# Reading an antibody interface with a bacterial Hsp20 family protein

Target, a bacterial Hsp20/alpha crystallin family protein: MAEALDVDAMLQRFRDRSVAVKKRNLPPVAGPERTRLIQQAQLDFQDFAIVGDAEATLEDGILTLRVDLRPPDARGD

Starting antibody Fv: VH: QVQLVQSGAEVKKPGASVKVSCKGSGYRSRFNYFHWVRQAPGQRLEWIGEIVSGSTYIYYNQKFKGRVTLTVDISASTAYMELSSLRSEDTAVYYCARSYKLSFSGKYFSVWGQGTLVTVSS VL: DVVMTQSPLSLPVTPGEPASISCRSSQSLLNINGINALNWYLQKPGQSPQLLIYGVSNRFSGVPDRFSGSGSGTDFTLKISRVEAEDVGVYYCMQSVQDPYTFGQGTKVEIK

Backbone model:
């Protein structure tokens, strides 16, 4: 059997990455290139935060991640 | 509905410490952004810091350098703020608040506790 | 620190009339995400602050549409199209573009 994945630690790393994205220093670029870098940071943040907020199970080697994407006012976030 | 309920008012002498609790309810996630903000009598609101539960990150306003400690007890859904070496200038209402974790937009405090009055007098 | 300056600091209004509150920052509030990170809160008498507007112009859930925000860069405005008795309290702008997050002095809105 493959080495066991520490799912809690994995999720914490994604939460940490999402927090860190907002602190990134962008290179001194302008115009379309700056826009592209900001858009990529936005996607990175979103992906990391979504995965970091998952409820996870690991059964028979199958990792399941469930994430509640309902609007914030429905969830109280 | 998410709610934040804070511990009761405190009276302290200069040089003491205070620890204010902020118990959350109405959510299940272990991943939450908590902020602390204070308001001295007749003064503007002042941000103290941010702690992200389920993450290793804590951020402090440097004005409170070395005097403030933020912690979270995830199993109790409770955030804590401890302020040490109290001075009369620390007399204020202390609020906890939450910001939205899935927004790439700037931080905004969508849920606030009721506030805890801390009075520092000799 | 980013200094936030509100005007006026006191704003007596007649019910049904419009009100306008200005907030100016010592530097641009355009954050790394390309958003002006400027928010507005209302603190009603004896209550905790409550969020009205985030990201300059977005009304938070449950906030009446008589509240609107505008501006960019360093100059921002909160408008109340028709003031009601329940709108009394102190209004604060806040920047979250950099640590420490900072608030304006507050604008006390009261019925004259």
């Amino acid at each position: 059997m493959a080495e066991a994945l520490d799912v809690d630690a994995m999720l914490q790393r994604f939460r940490d990455r999402s927090v860190a994205v907002k602190k990134r220093n962008l290179p001194p670029v302008a115009g379309p290139e700056r826009t592209r870098l900001i858009q990529q940071a936005q996607l990175d943040f979103q992906d990391f935060a979504i995965v970091g907020d998952a409820e996870a199970t690991l059964e028979d080697g199958i990792l399941t991640l469930r994430v509640d994407l309902r609007p914030p006012d429905a969830r109280g976030d | 509905q998410v709610q934040l309920v804070q511990s009761g008012a405190e009276v302290k002498k200069p040089g003491a410490s205070v620890k204010v609790s902020c118990k959350g309810s109405g959510y299940r996630s272990r991943f939450n952004y908590f902020h602390w903000v204070r308001q001295a009598p007749g003064q503007r609101l002042e941000w103290i810091g941010e702690i992200v539960s389920g993450s290793t990150y804590i951020y402090y306003n440097q004005k409170f350098k070395g005097r403030v400690t933020l912690t979270v007890d995830i199993s109790a859904s409770t955030a804590y703020m401890e302020l040490s070496s109290l001075r009369s200038e620390d007399t204020a209402v202390y609020y906890c608040a939450r910001s939205y974790k899935l927004s790439f937009s700037g931080k905004y405090f969508s849920v606030w506790g009721q506030g805890t009055l801390v009075t520092v007098s000799s | 620190d980013v200094v936030m300056t509100q005007s006026p600091l006191s704003l007596p209004v007649t019910p049904g009339e419009p009100a306008s509150i200005s907030c100016r920052s010592s530097q641009s509030l355009l954050n790394i995400n390309g958003i002006n990170a400027l928010n507005w809160y209302l603190q009603k008498p004896g209550q905790s602050p409550q969020l009205l507007i985030y990201g300059v112009s977005n009304r938070f859930s449950g906030v009446p549409d008589r509240f609107s925000g505008s501006g960019s860069g360093t100059d921002f405005t909160l408008k109340i199209s028709r003031v009601e008795a329940e709108d009394v309290g102190v209004y604060y702008c806040m920047q979250s573009v950099q640590d420490p997050y900072t608030f304006g002095q507050g604008t006390k809105v009261e019925i004259k």

The site spans a helical stretch bearing Arg15, Asp16, Val19, Lys22 and Lys23, a loop containing Leu26, and a helical surface from Ala41 to Asp53. Antibody residues are marked HC (heavy chain) or LC (light chain), and unmarked residues are the target's. Numbering is sequential along each chain.

All structures, and all verdicts on whether a change strengthens, weakens or maintains binding, come from computation rather than experiment. Each design is compared with the parent sequence, the best one up to that point.

## Design 1

HC Phe31 rests against Arg15, Ala49 and Asp53, while the HC Ser103 backbone hydrogen-bonds to Lys22. What do HC Phe31Tyr and HC Ser103Trp do together?

Result: The pair is predicted to be harmful and is dropped. No reliable pose emerges, so crowding by the larger side chains is only a guess.

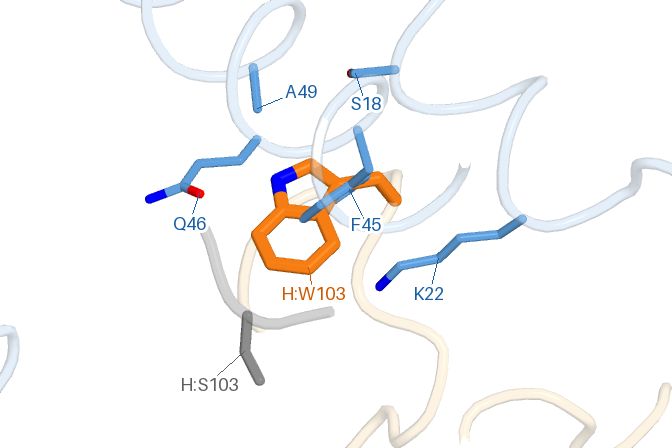
HC Ser103Trp is overlaid on the parent pose near Lys22 and Phe45, with the old side chain gray, the new orange and target residues blue. The close-ups each come from a single predicted structure, whose polar contacts are dashed; the text goes by what most predictions agree on, which may be fewer bonds.

## Design 2

HC Tyr59 in CDR-H2 lies against Val19 and Lys23. How does HC Tyr59Leu fare?

Result: It is predicted to be harmless, and the parent sequence stays. Leucine only grazes Lys23, suggesting that the ring's packing is dispensable.

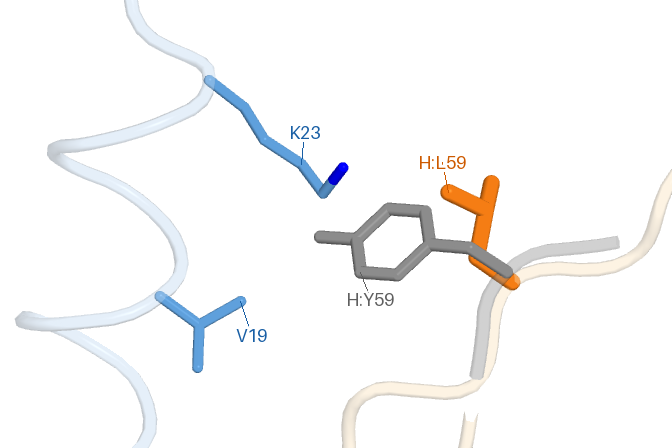
HC Tyr59Leu appears beside Val19 and Lys23.

## Design 3

HC Tyr100 contacts Pro72 and Asp77, LC Ile32 meets Leu26, and LC Asn33 brushes Ile38. What follows from HC Tyr100Leu, LC Ile32Tyr and LC Asn33Tyr?

Result: The modelled interaction gets stronger, and this becomes the parent sequence. HC Leu100 scarcely reaches Asp77. LC Tyr32 keeps Leu26 and adds hydrogen bonds with Pro27 and Arg34, while LC Tyr33 nestles among Lys22, Leu26, Ile38 and Ala41. Fuller coverage of this largely nonpolar patch may explain the gain, though no change is isolated.

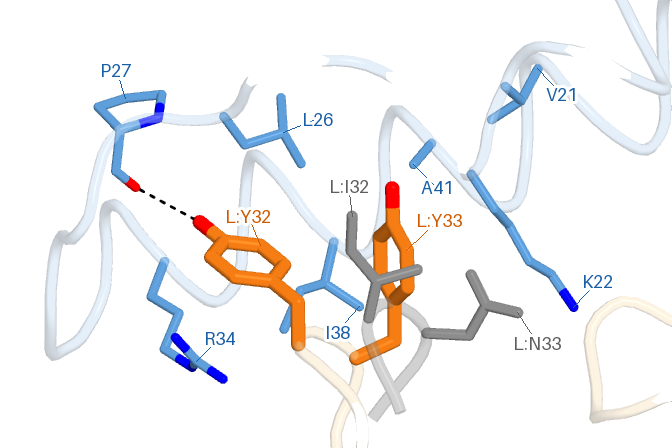
LC Ile32Tyr and LC Asn33Tyr appear with Leu26, Pro27, Arg34 and Ile38.

## Design 4

HC Phe31 covers Arg15, Ala49, Gly52 and Asp53, and HC Tyr57 touches Asp16 and Val19. What happens with HC Phe31His and HC Tyr57Lys?

Result: The calculation strongly disfavors the pair and yields no dependable pose. Polar replacements may sacrifice aromatic packing at either position.

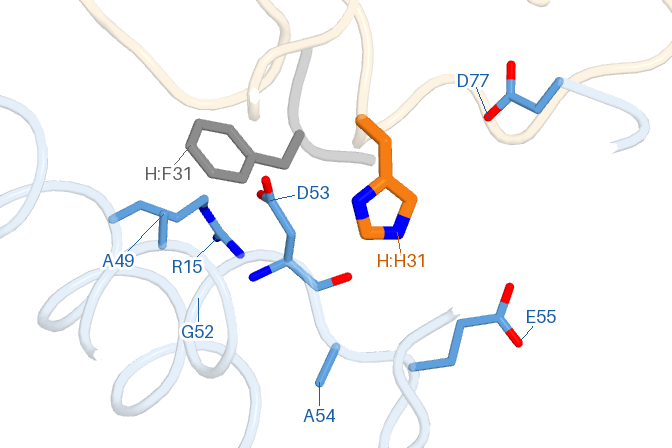
HC Phe31His is shown near Arg15, Ala49 and Asp53.

## Design 5

The same two aromatics hold those contacts, and HC Ser103 skims Lys22 and Phe45. How do HC Phe31Asn, HC Tyr57Arg and HC Ser103Gly fare?

Result: They are predicted to be very harmful, and the new contacts are uncertain. Losing two rings could cost packing, and glycine could loosen CDR-H3.

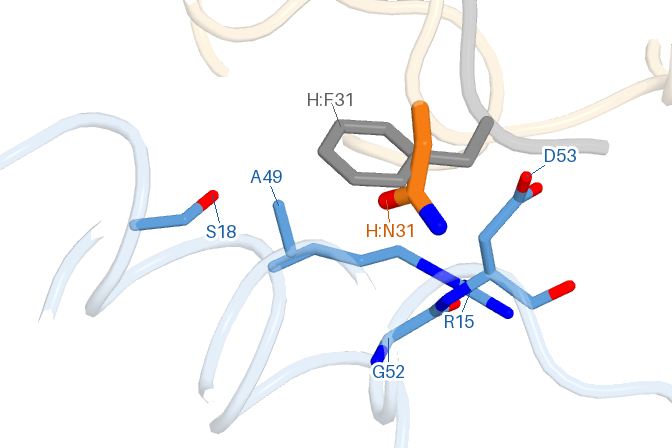
HC Phe31Asn is overlaid on the parent pose near Arg15, Ala49 and Asp53.

## Design 6

HC Tyr59 still meets Val19 and Lys23. What does HC Tyr59Arg do?

Result: The modelled interaction gets much weaker, with no trustworthy pose. Since leucine is tolerated, positive charge near Lys23 is a likelier cause than the missing ring.

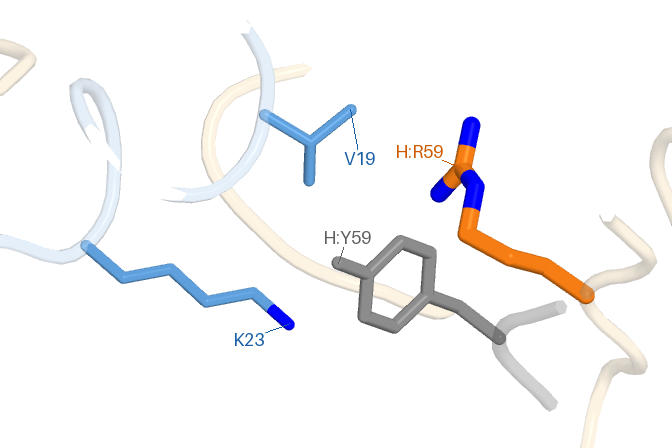
HC Tyr59Arg appears beside Val19 and Lys23.

## Design 7

HC Ser55 touches Arg15, HC Lys101 forms salt bridges with Asp53 and Asp77, and LC Tyr33 contacts Lys22, Leu26, Ile38 and Ala41. What comes of HC Ser55Ala, HC Lys101Gly and LC Tyr33Phe?

Result: The calculation disfavors the set. The pose shifts, HC Ala55 has no stable contact, HC Gly101 only brushes Phe45, and LC Phe33 meets Lys22, Gln42 and Phe45. The lost salt bridges and reduced packing against Val19 plausibly contribute.

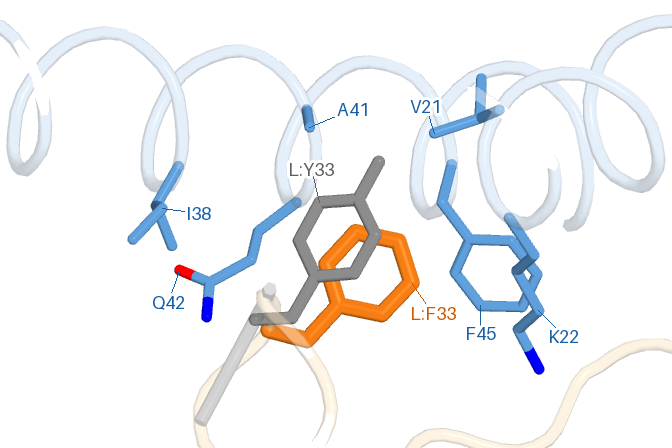
LC Tyr33Phe appears near Lys22, Gln42 and Phe45, with the old binder overlaid on the new pose.

## Design 8

The HC Gly54 backbone hydrogen-bonds to Arg15, while HC Phe104 sits among Lys22, Ala41, Gln42 and Phe45. What is the effect of HC Gly54Glu and HC Phe104Thr?

Result: The pair is predicted to be very harmful, and no convincing pose forms. Threonine may be too small to replace the ring, or CDR-H2 may need glycine's backbone freedom.

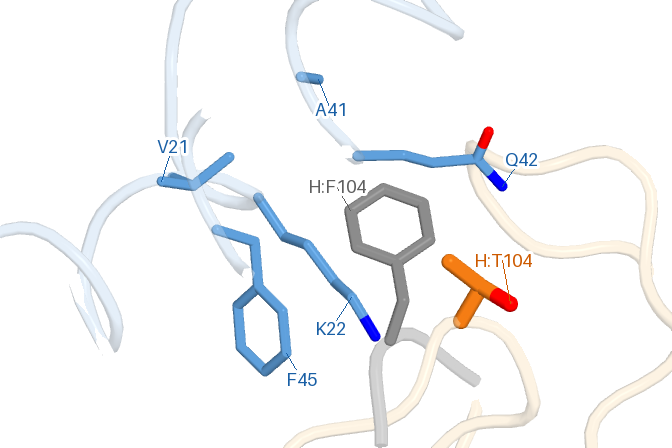
HC Phe104Thr is overlaid on the parent pose near Ala41, Gln42 and Phe45.

## Design 9

HC Ser105 grazes Lys22, LC Tyr33 occupies the patch around Ile38 and Ala41, and LC Ala37 has no lasting target contact. How do HC Ser105Asn, LC Tyr33Phe and LC Ala37Val fare?

Result: The modelled interaction gets much weaker. LC Phe33 retains only Ala41, and the other two new residues make no stable contact. HC Phe104 and LC Tyr32 each lose a hydrogen bond, which suggests disturbed loops.

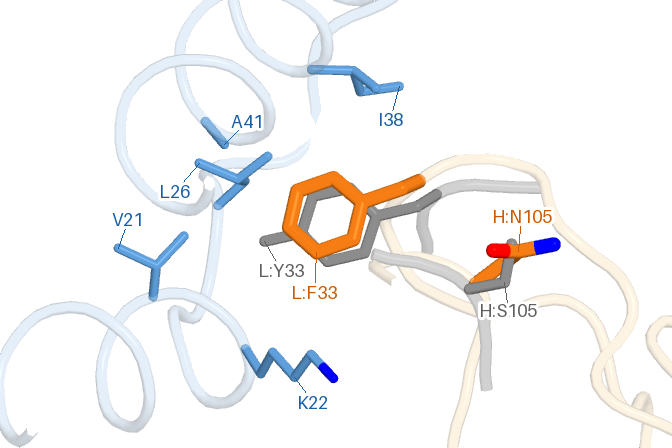
LC Tyr33Phe and HC Ser105Asn appear with Lys22, Leu26 and Ala41.

## Design 10

LC Tyr33 contacts Lys22, Leu26, Ile38 and Ala41. What does LC Tyr33Phe do alone?

Result: It is favored by the calculation and joins the parent sequence. The ring now lies against Val21, Ala41, Gln42 and Phe45, probably settling more easily with no hydroxyl to accommodate. This points to the accompanying changes as the trouble in designs 7 and 9.

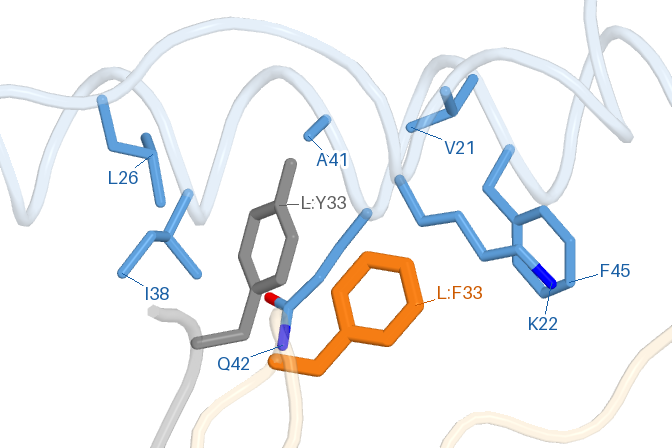
LC Tyr33Phe is shown with Val21, Ala41, Gln42 and Phe45.

## Design 11

HC Ser55 now hydrogen-bonds to Asp16. What happens with HC Ser55Ala?

Result: The calculation strongly disfavors it. Alanine touches Arg15 but has no hydroxyl to offer the Asp16 carboxylate, so that hydrogen bond appears to matter.

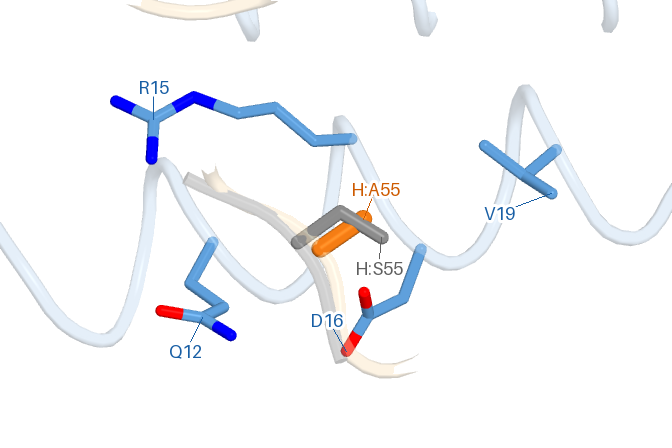
HC Ser55Ala appears near Arg15 and Asp16.

## Design 12

HC Leu102 in CDR-H3 leans on Phe45 and Gln46. How does HC Leu102Gln fare?

Result: The modelled interaction gets much weaker, leaving the pose unresolved. A polar amide probably suits the surface around Phe45 less well than leucine's hydrocarbon.

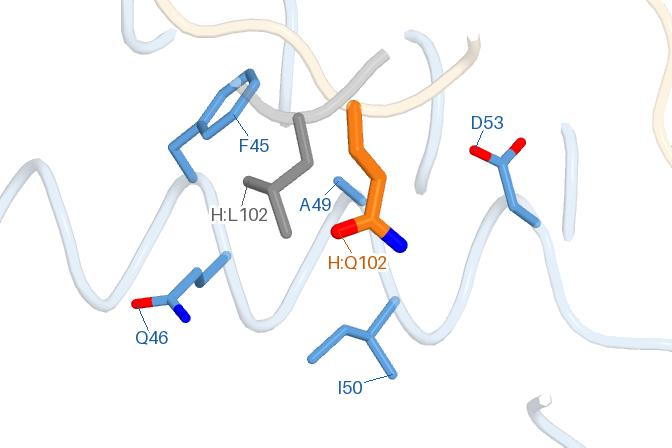
HC Leu102Gln is shown with Phe45, Gln46, Ala49 and Ile50.

## Design 13

HC Phe31 spans Arg15, Ala49, Gly52 and Asp53, and HC Ser103 just reaches Phe45. What follows from HC Phe31Met and HC Ser103Phe?

Result: The pair is predicted to be very harmful. HC Phe103 gains packing against Phe45, but HC Met31 keeps only Arg15. Flexible methionine may be a poor substitute for a flat ring, though bulk at HC position 103 could also hurt.

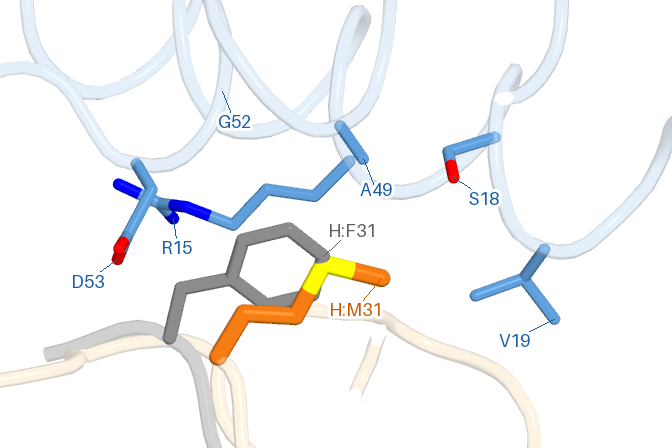
HC Phe31Met appears with Arg15, Ala49, Gly52 and Asp53.

## Design 14

HC Ser29 hydrogen-bonds to Asp53, HC Asn32 brushes Asp77, and HC Lys101 pairs with both aspartates. What do HC Ser29Lys, HC Asn32His and HC Lys101Arg do?

Result: The calculation strongly disfavors them. With no reliable pose, contacts cannot explain why, but adding positive charge near these acids is evidently no guarantee of a gain.

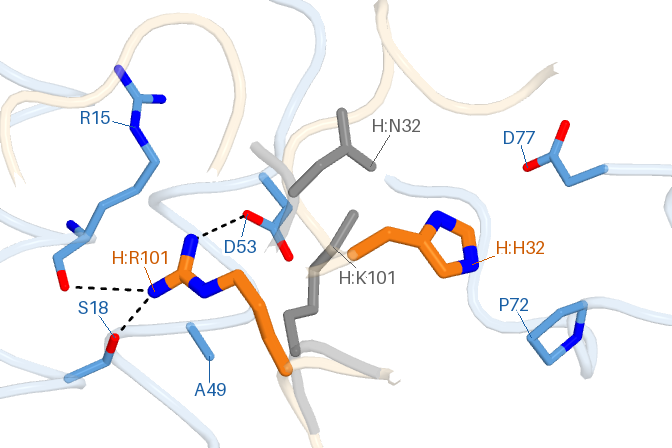
HC Lys101Arg and HC Asn32His appear near Asp53 and Asp77.

## Design 15

HC Lys107 sits close to Lys22, and LC Tyr32 contacts Lys22, Arg24, Leu26 and Ala41, hydrogen-bonding to the Arg24 backbone. How do HC Lys107Asp and LC Tyr32Ile fare?

Result: They are predicted to be helpful, and both enter the parent sequence. HC Asp107 forms salt bridges with Lys22 and Lys23, and LC Ile32 keeps the packing without the hydrogen bond. HC Tyr33 also engages Lys22, and HC Glu50 pairs with Lys23. Turning repulsion into attraction is a likely reason, although neither change is tested alone.

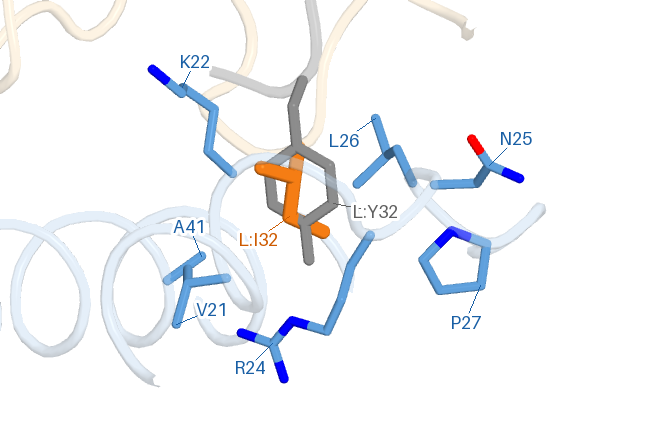
LC Tyr32Ile is shown with Lys22, Arg24, Leu26 and Ala41.

## Design 16

HC Tyr57 meets Val19 and Lys23, HC Leu100 grazes Lys22, and LC Leu30 rests on Leu26. What comes of HC Tyr57Met, HC Leu100Tyr and LC Leu30Val?

Result: The modelled interaction is essentially unchanged, and the parent sequence stays. HC Met57 contacts Asp16, Val19 and Ala20, HC Tyr100 reaches Pro72, and LC Val30 only skims Leu26 and Arg34. Gains and losses may cancel.

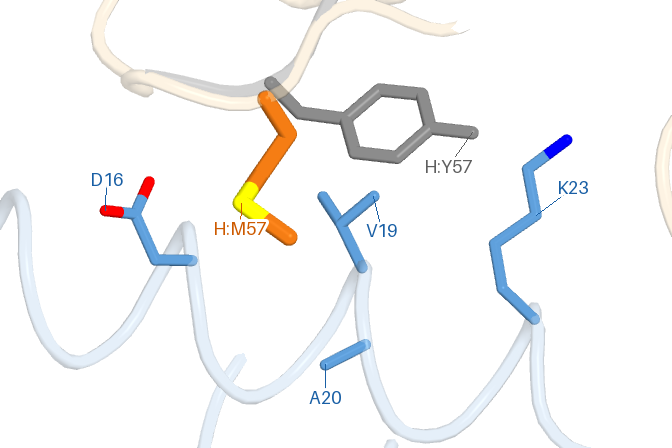
HC Tyr57Met appears with Asp16, Val19, Ala20 and Lys23.

## Design 17

HC Tyr33 touches Val19 and hydrogen-bonds to Lys22, the HC Gly54 backbone bonds to Arg15, and HC Ser103 brushes Phe45. What happens with HC Tyr33Arg, HC Gly54Thr and HC Ser103Asp?

Result: The set is strongly disfavored by the calculation. HC Arg33 lies against Lys22, HC Thr54 bonds to Gln12 instead of Arg15, and HC Asp103 makes only glancing contact. Charge repulsion and a disturbed CDR-H2 could both contribute.

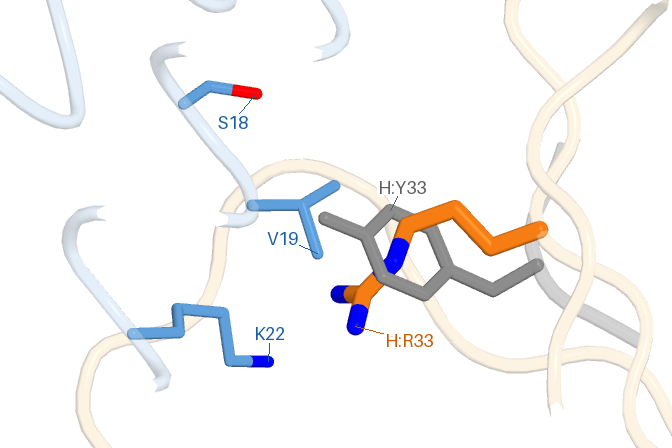
HC Tyr33Arg is shown near Val19 and Lys22.

## Design 18

HC Ser55 and HC Thr56 both hydrogen-bond to Asp16, while LC Asn31 grazes Leu26. What is the effect of HC Ser55Lys, HC Thr56Asn and LC Asn31Ser?

Result: The modelled interaction gets much weaker. In a shifted pose, HC Lys55 reaches Asp53 and Ala54, HC Asn56 scarcely meets Gln12, and LC Ser31 still grazes Leu26. Losing the bonds to Asp16 is a likely cause, consistent with design 11.

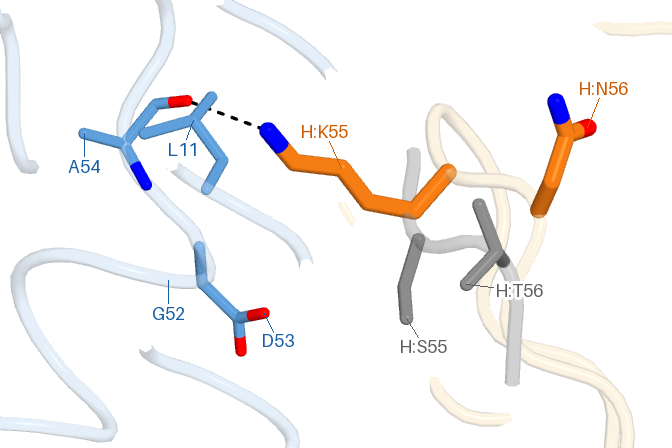
HC Ser55Lys and HC Thr56Asn appear near Asp53 and Ala54, with the old binder overlaid on the new pose.

## The best design

Design 15 ranks highest, with predicted binding far better than the start's. Its net changes are HC Tyr100Leu, HC Lys107Asp and LC Asn33Phe.

Final sequence: VH: QVQLVQSGAEVKKPGASVKVSCKGSGYRSRFNYFHWVRQAPGQRLEWIGEIVSGSTYIYYNQKFKGRVTLTVDISASTAYMELSSLRSEDTAVYYCARSLKLSFSGDYFSVWGQGTLVTVSS VL: DVVMTQSPLSLPVTPGEPASISCRSSQSLLNIFGINALNWYLQKPGQSPQLLIYGVSNRFSGVPDRFSGSGSGTDFTLKISRVEAEDVGVYYCMQSVQDPYTFGQGTKVEIK

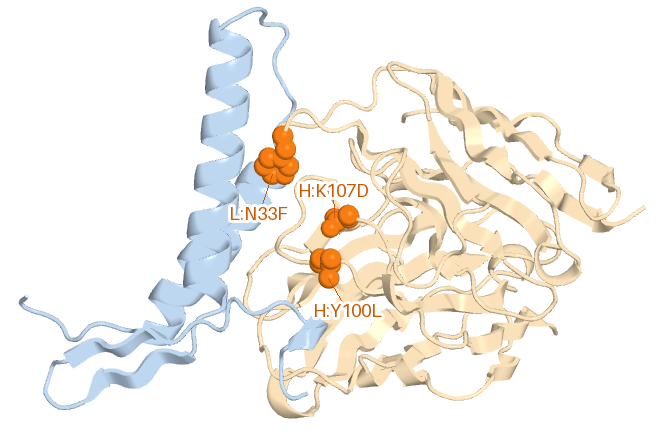
The final complex shows the target in pale blue, the binder in pale orange, and side chains that differ from the start as orange spheres.

## What this target wants from a binder

The predictions favor nonpolar side chains on the surface around Phe45: phenylalanine at LC 33 and leucine at HC 102. They also favor a small hydrogen-bond donor, serine, at HC 55 facing Asp16. Single changes support all three.

Combined changes and modelled contacts suggest keeping aromatic rings at HC 31, HC 33 and HC 104, glycine at HC 54 and threonine at HC 56. Charges appear best matched locally, with HC Lys101 opposite Asp53, and HC Asp107, HC Glu50 and LC Asp99 around the Lys22 and Lys23 pair. There is some latitude beside Val19, where HC 59 accepts leucine and HC 57, in one combination, accepts methionine.

The predictions argue against positive charge near Lys22 and Lys23, polar replacements for the residues that cover Phe45, and any loss of the hydrogen bonds to Asp16.